An exposed β-strand edge poses a double problem for a binder: its backbone needs precisely aligned hydrogen-bond partners, while the surrounding mix of greasy and polar side chains needs a matching surface. Such an edge was the site here, on a peptidase M24 domain-containing protein from Pseudomonadota. All structures were computed, and every effect described came from a model's rating of the predicted interface, not from measurement.

Target sequence: MKGRRGPDMAACAAAAKTLFDRVEAHWRDTRCSGVALYDFAHAEAKALGWQLNLDIKGHRVSDFPHAIYRAGDLGDYLERPNGGLWILEIQIAHPHKPYGAFYEDLLV

Starting minibinder, 66 residues: MSERLKKIVKMVEKIMKFAGKSVSPIPVVREGHGILAVFLFDEVSEEDREEKIMEIAEKIYEVIYQ

In the starting model, the binder's second strand, from Ile35 to Phe41, paired with the target's backbone between Pro98 and Glu104. The binder's first helix lay alongside, presenting Met11, Lys14, Ile15 and Phe18. Each step was applied to, and compared with, the best design so far, and its mutations were kept only if it ranked higher.

Step 1 changed phenylalanine 18 to leucine, glycine 34 to arginine and phenylalanine 39 to glutamate, and ranked far lower. The binder's Phe18 had rested against the target's Gln51, Leu52, Asn53, Gln91 and Ala93, and its Phe39 had covered target residues Gly100 to Phe102. The variant could not be placed reliably. Removing both rings and bringing a charge to the strand edge may have been costly, though the loop mutation could also have mattered.

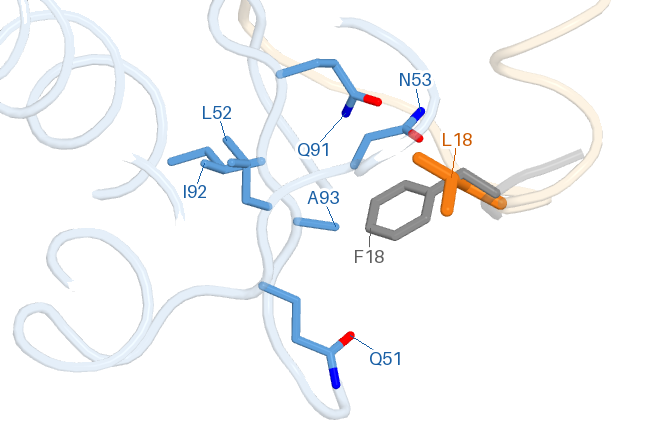
Phenylalanine 18 to leucine, laid onto the earlier pose near Asn53 and Gln91, with the old side chain gray, the new one orange and target residues blue. Here and below, any dashes link polar atoms that lie close in one sampled model; the text counts only contacts that most of the models share.

Step 2 combined isoleucine 15 to methionine, phenylalanine 18 to tryptophan and isoleucine 35 to arginine. Predicted binding was much weaker. The binder's Ile15 had touched the target's Ile56 and Gln91, and its Ile35 had lain against Glu104. Arginine might have complemented that acid, but no dependable complex emerged, perhaps because the longer helix side chains did not fit.

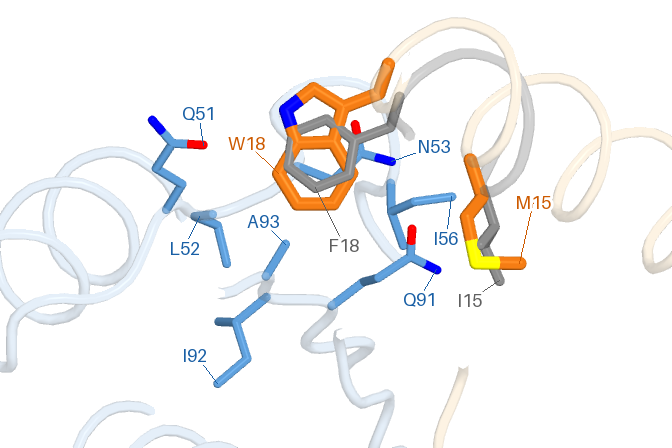
Phenylalanine 18 to tryptophan and isoleucine 15 to methionine, near the target's Asn53, Ile56 and Gln91.

In step 3, isoleucine 15 to leucine, phenylalanine 18 to arginine and alanine 37 to glutamine gave a far poorer predicted binder. Its placement was uncertain. The binder's Ala37 had paired with the backbone of the target's Phe102, where glutamine may have lacked room, and a charged replacement for Phe18 was equally suspect.

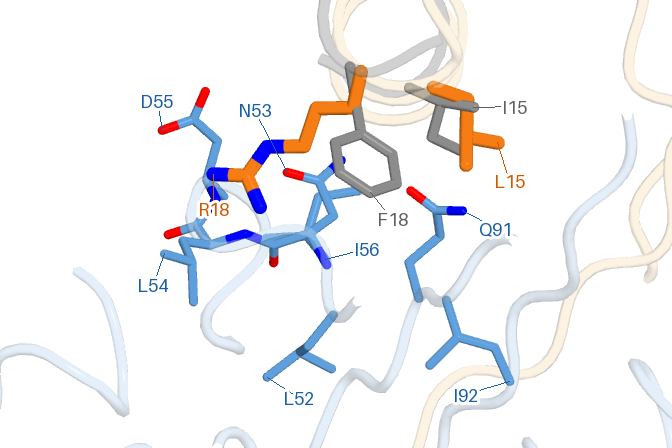
Phenylalanine 18 to arginine and isoleucine 15 to leucine, laid onto the earlier pose by the target's Asn53, Ile56 and Gln91.

Step 4 mutated glycine 34 to tyrosine and valine 38 to tryptophan, and predicted affinity was much lower. The binder's Gly34 had made a backbone hydrogen bond to the target's Asp105, and its Val38 had met Met9 on a target helix. With no trustworthy pose, crowding by either large ring was only a plausible explanation.

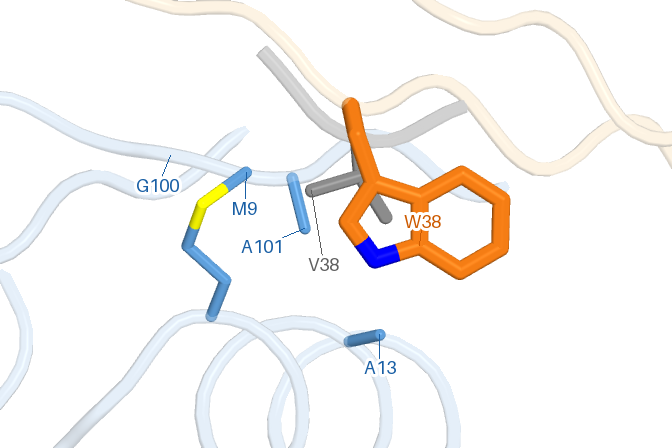
Valine 38 to tryptophan, laid onto the earlier pose near the target's Met9 and Ala13.

Step 5 introduced phenylalanine 18 to tyrosine, isoleucine 35 to threonine and phenylalanine 41 to tyrosine. The result was far inferior by the score. The binder's Phe41 had sat against the target's Ala93, Pro98 and Tyr99. All these mutations added hydroxyls, which are costly to bury without partners, but the model settled on no arrangement that could confirm this.

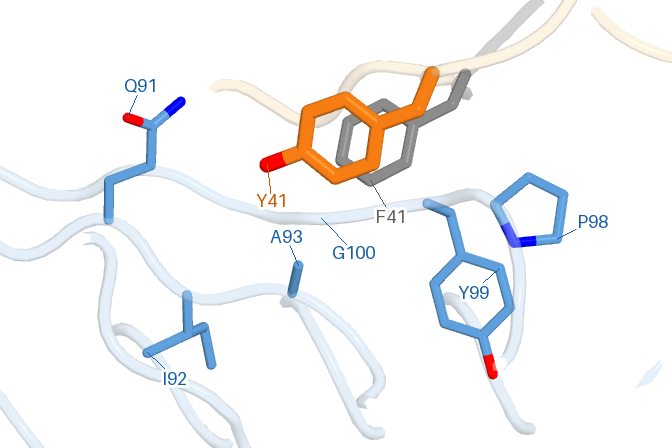
Phenylalanine 41 to tyrosine, beside the target's Ala93, Pro98 and Tyr99.

Step 6, with phenylalanine 18 to threonine, isoleucine 35 to methionine and phenylalanine 41 to leucine, ranked much lower. The binder's position was unresolved. Its Phe18 and Phe41 had both touched the target's Ala93, so shrinking them together may have left that patch poorly covered.

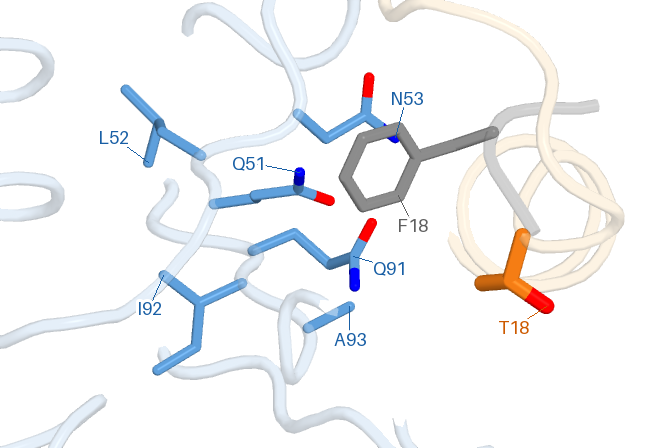
Phenylalanine 18 to threonine, laid onto the earlier pose near the target's Asn53, Gln91 and Ala93.

Step 7 changed isoleucine 15 to threonine and produced a better predicted binder. Isoleucine had offered only nonpolar contact to the target's Ile56 and Gln91. Threonine gave up Ile56 but hydrogen-bonded to Gln91, suggesting that a small polar group suited this amide. Elsewhere, the binder's Phe18 reached the target's Ile92, and its Leu40 left Pro98. Thr15 was carried forward.

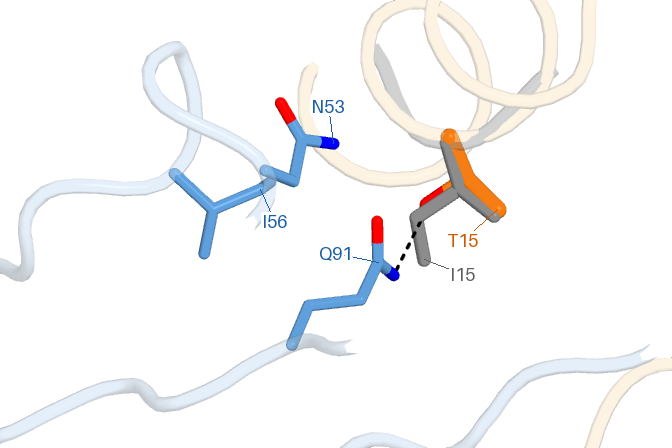
Isoleucine 15 to threonine, with the target's Asn53, Ile56 and Gln91.

Step 8 paired phenylalanine 18 to tyrosine with leucine 40 to arginine, and predicted binding was weaker. The tyrosine hydrogen-bonded to the target's Gln51 but lost the old ring's contacts with Leu52, Gln91 and Ile92. The arginine touched the target's Met9, as leucine had. Lost packing may have outweighed the new bond, although the added charge could have contributed.

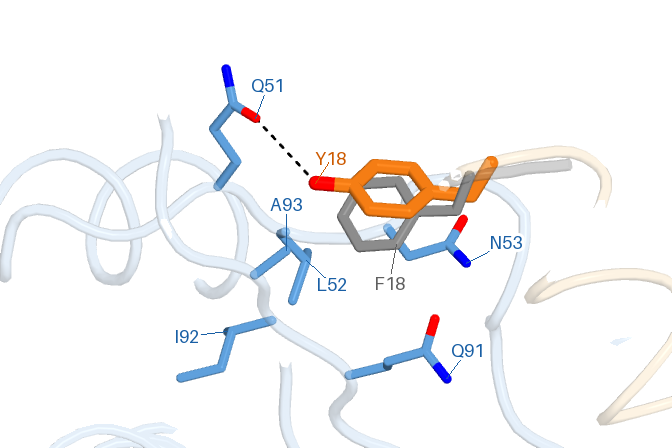
Phenylalanine 18 to tyrosine, among the target's Gln51, Leu52, Asn53 and Gln91.

Step 9 returned threonine 15 to isoleucine and added serine 22 to glutamate and glutamate 50 to lysine. It ranked far lower. The hydroxyl that had bonded to the target's Gln91 was gone, and no reliable pose remained. Yet the starting design had docked with Ile15, and neither of the other binder positions had steadily touched the target, so contacts did not explain the whole loss.

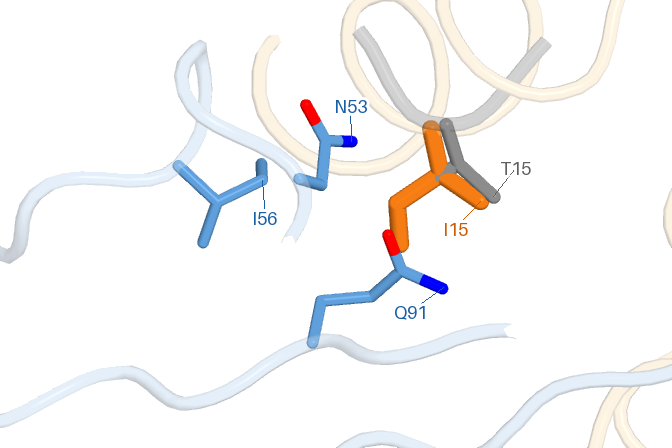
Threonine 15 to isoleucine, with the target's Asn53, Ile56 and Gln91.

With isoleucine 35 to tyrosine and serine 45 to asparagine in step 10, predicted affinity was much higher. The binder's Tyr35 kept the backbone pairing and side-chain contact with the target's Glu104 and also reached Phe102. Binder position 45 stayed clear of the target, making the ring the likelier cause, though it was not tested alone. The binder's Lys7 also met the target's His59, its Glu31 formed a salt bridge to target Lys17, and its His33 backbone bonded to Asp105, while its Phe39 lost side-chain contact with Gly100. Both mutations were kept.

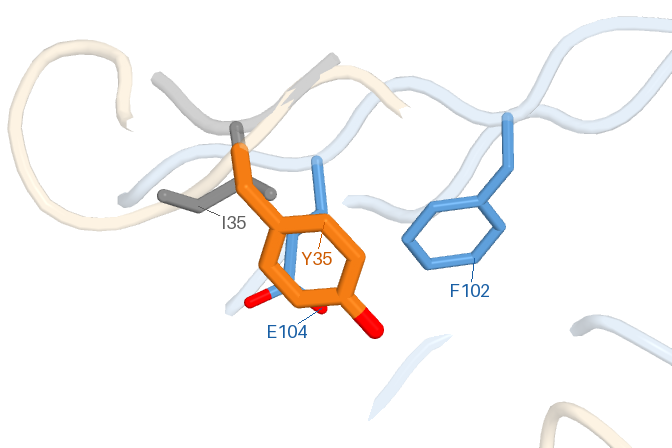
Isoleucine 35 to tyrosine, next to the target's Phe102 and Glu104.

Step 11 made lysine 7 to arginine, alanine 19 to threonine and glutamate 31 to glutamine, and was superior by the score. The binder's Arg7 added a hydrogen bond to the target's His59, which lysine had only touched. Its Gln31 stayed against the target's Tyr103 but lost the salt bridge, and its Thr19 made no lasting contact. The binder's Phe39 regained Gly100, while its Phe18 drew away from Gln91 and Ile92. The new hydrogen bond may have helped, but credit could not be divided, and all three mutations went forward.

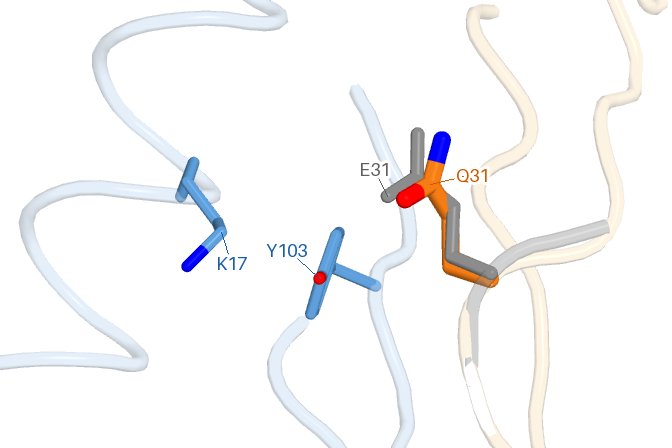
Glutamate 31 to glutamine, near the target's Lys17 and Tyr103.

Step 12 changed tyrosine 35 to phenylalanine and ranked about level. Contacts with the target's Phe102 and Glu104 were the same, implying that the hydroxyl added little to the ring. Tyr35 stayed.

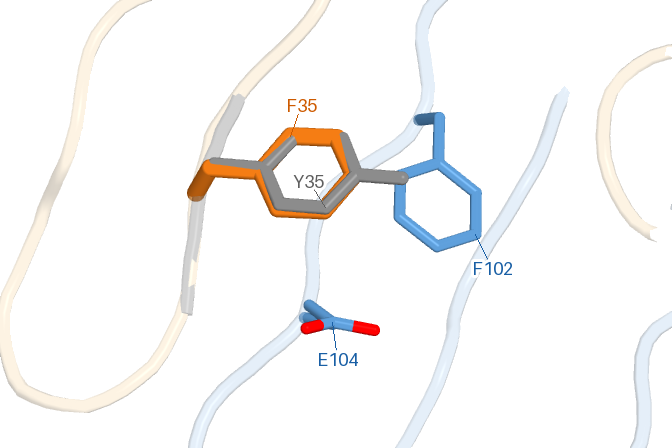
Tyrosine 35 to phenylalanine, next to the target's Phe102 and Glu104.

Step 13 brought lysine 14 to asparagine and leucine 36 to alanine, giving a much poorer predicted binder. Asparagine preserved the lysine's contacts with the target's Asn53, Asp55 and Ile56, but removed a positive charge beside an acid. Alanine still touched the target's Tyr103 but no longer reached Ala13, probably leaving a gap. Either could have caused the drop.

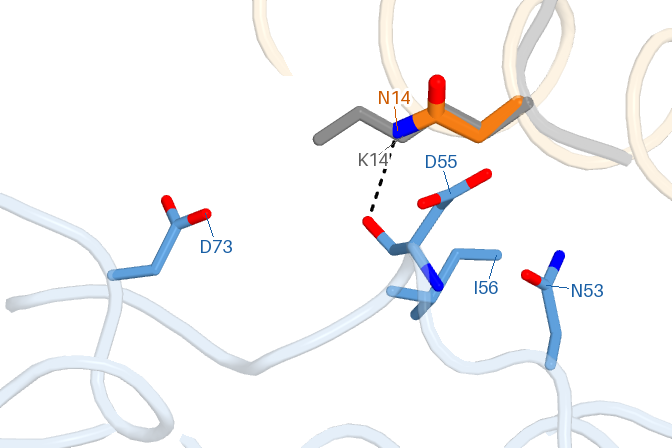
Lysine 14 to asparagine, near the target's Asn53, Asp55 and Ile56.

In step 14, serine 22 to glutamate, glutamine 31 to glutamate and glycine 34 to serine made predicted binding far weaker. The binder's Ser34 pressed against the target's Tyr103 and Asp105, where glycine had only grazed the surface. Meanwhile, binder residue 31 left Tyr103 and the binder's His33 lost its bond to Asp105, suggesting a displaced loop. Its Glu22 had no steady partner.

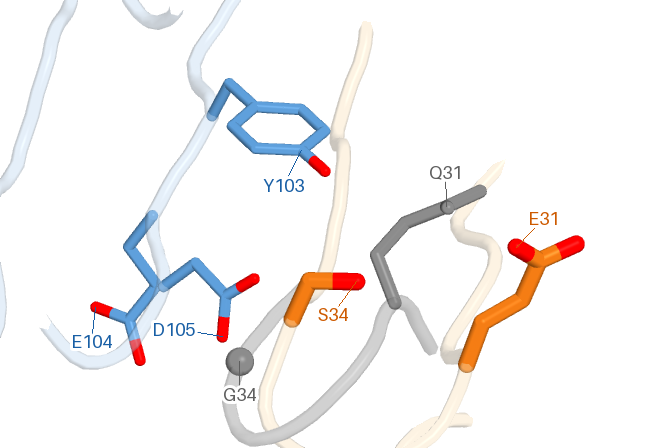
Glycine 34 to serine and glutamine 31 to glutamate, by the target's Tyr103, Glu104 and Asp105.

Step 15, proline 25 to aspartate, ranked lower. The proline, on the binder's first strand, had made no persistent target contact, whereas aspartate formed a salt bridge with the target's Arg5. The contacts did not account for the decline; proline may have helped hold the binder's shape.

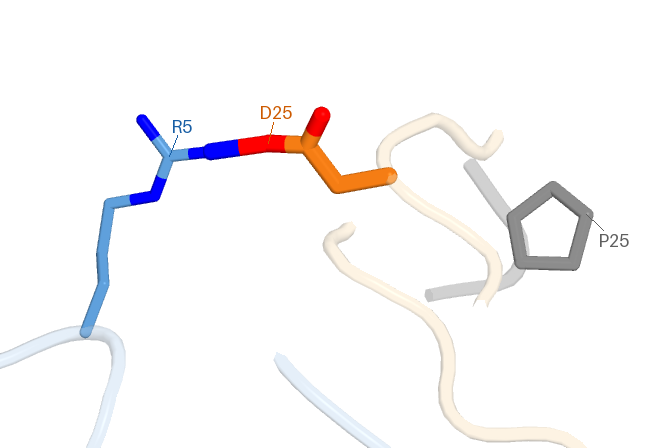
Proline 25 to aspartate near the target's Arg5, with the old binder laid onto the new pose.

Step 16 combined lysine 14 to arginine with phenylalanine 39 to glutamine, and predicted affinity was far lower. Arginine kept the lysine's contacts and added a salt bridge to the target's Asp73. Glutamine retained the backbone pairing with the target's Gly100, bonded to Gln91 and touched Ala101, but no longer lay over Gly100. Glycine leaves room that a flat ring can fill, so losing the ring was a plausible, though unisolated, cause.

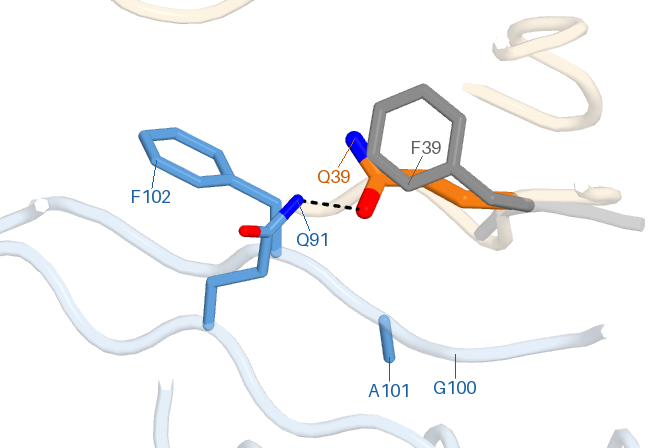
Phenylalanine 39 to glutamine, by the target's Gln91, Gly100, Ala101 and Phe102.

Step 17 changed glutamate 3 to lysine, leaving predicted binding essentially unchanged. The glutamate had been out of regular contact and the lysine only brushed the target's Pro65, so this part of the binder's helix seemed peripheral. The mutation was not kept.

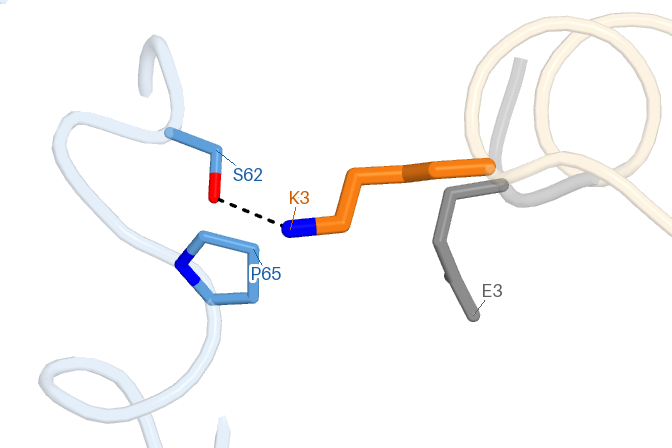
Glutamate 3 to lysine, near the target's Ser62 and Pro65.

Step 18 made glutamine 31 to glutamate, tyrosine 35 to phenylalanine and leucine 36 to threonine, and was inferior by the score. Binder positions 31 and 35 kept their contacts. The threonine bonded to the backbone of the target's Phe102 but lost Ala13, which the binder's Val38 now touched. Since Phe35 alone had been neutral, the shorter residue 36 or the charge at 31 was more likely responsible.

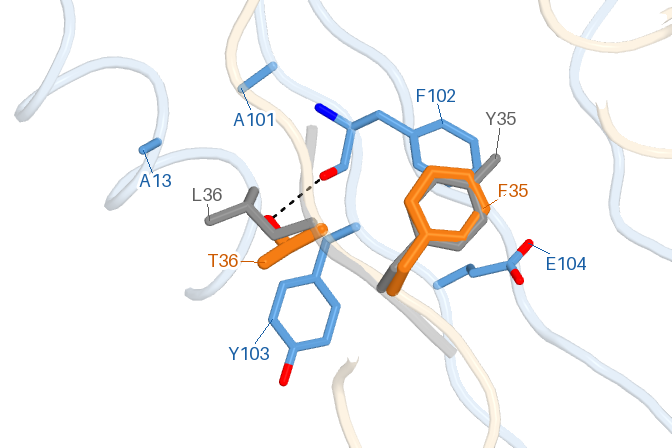
Tyrosine 35 to phenylalanine and leucine 36 to threonine, with the target's Ala13, Phe102, Tyr103 and Glu104.

The best design overall came from step 11. It carried Arg7, Thr15, Thr19, Gln31, Tyr35 and Asn45, had a confidently modelled interface, and ranked far higher than the start.

Final sequence: MSERLKRIVKMVEKTMKFTGKSVSPIPVVRQGHGYLAVFLFDEVNEEDREEKIMEIAEKIYEVIYQ

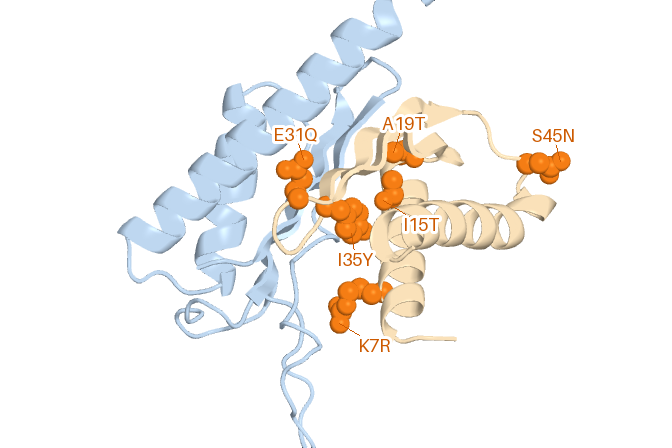
The final complex, with the target pale blue, the binder pale orange and side chains that differ from the start as orange spheres.

The predictions favored a binder strand paired with the target's edge through positions 35, 37, 39 and 41. Its preferred side chains were tyrosine or phenylalanine at 35 against the target's Phe102 and Glu104, phenylalanine at 39 over Gly100, and phenylalanine at 41 by Ala93 and Pro98. On the strand's other face, Leu36 and Val38 met the target's Ala13 and Met9. On the binder's helix, the predictions favored a small hydrogen-bonding residue at 15 for the target's Gln91, along with Phe18 by Leu52 and Ala93, Lys14 by Asp55 and Arg7 by His59. Of these preferences, only Thr15 and the equivalence of the rings at 35 were shown in isolation.

Lower-ranking designs suggested avoiding replacement of the binder's phenylalanines at 18, 39 and 41, shortening of Leu36, added bulk at 34, 37 or 38, and aspartate in place of Pro25. A new hydrogen bond or salt bridge did not by itself ensure stronger predicted binding, particularly where existing packing was given up.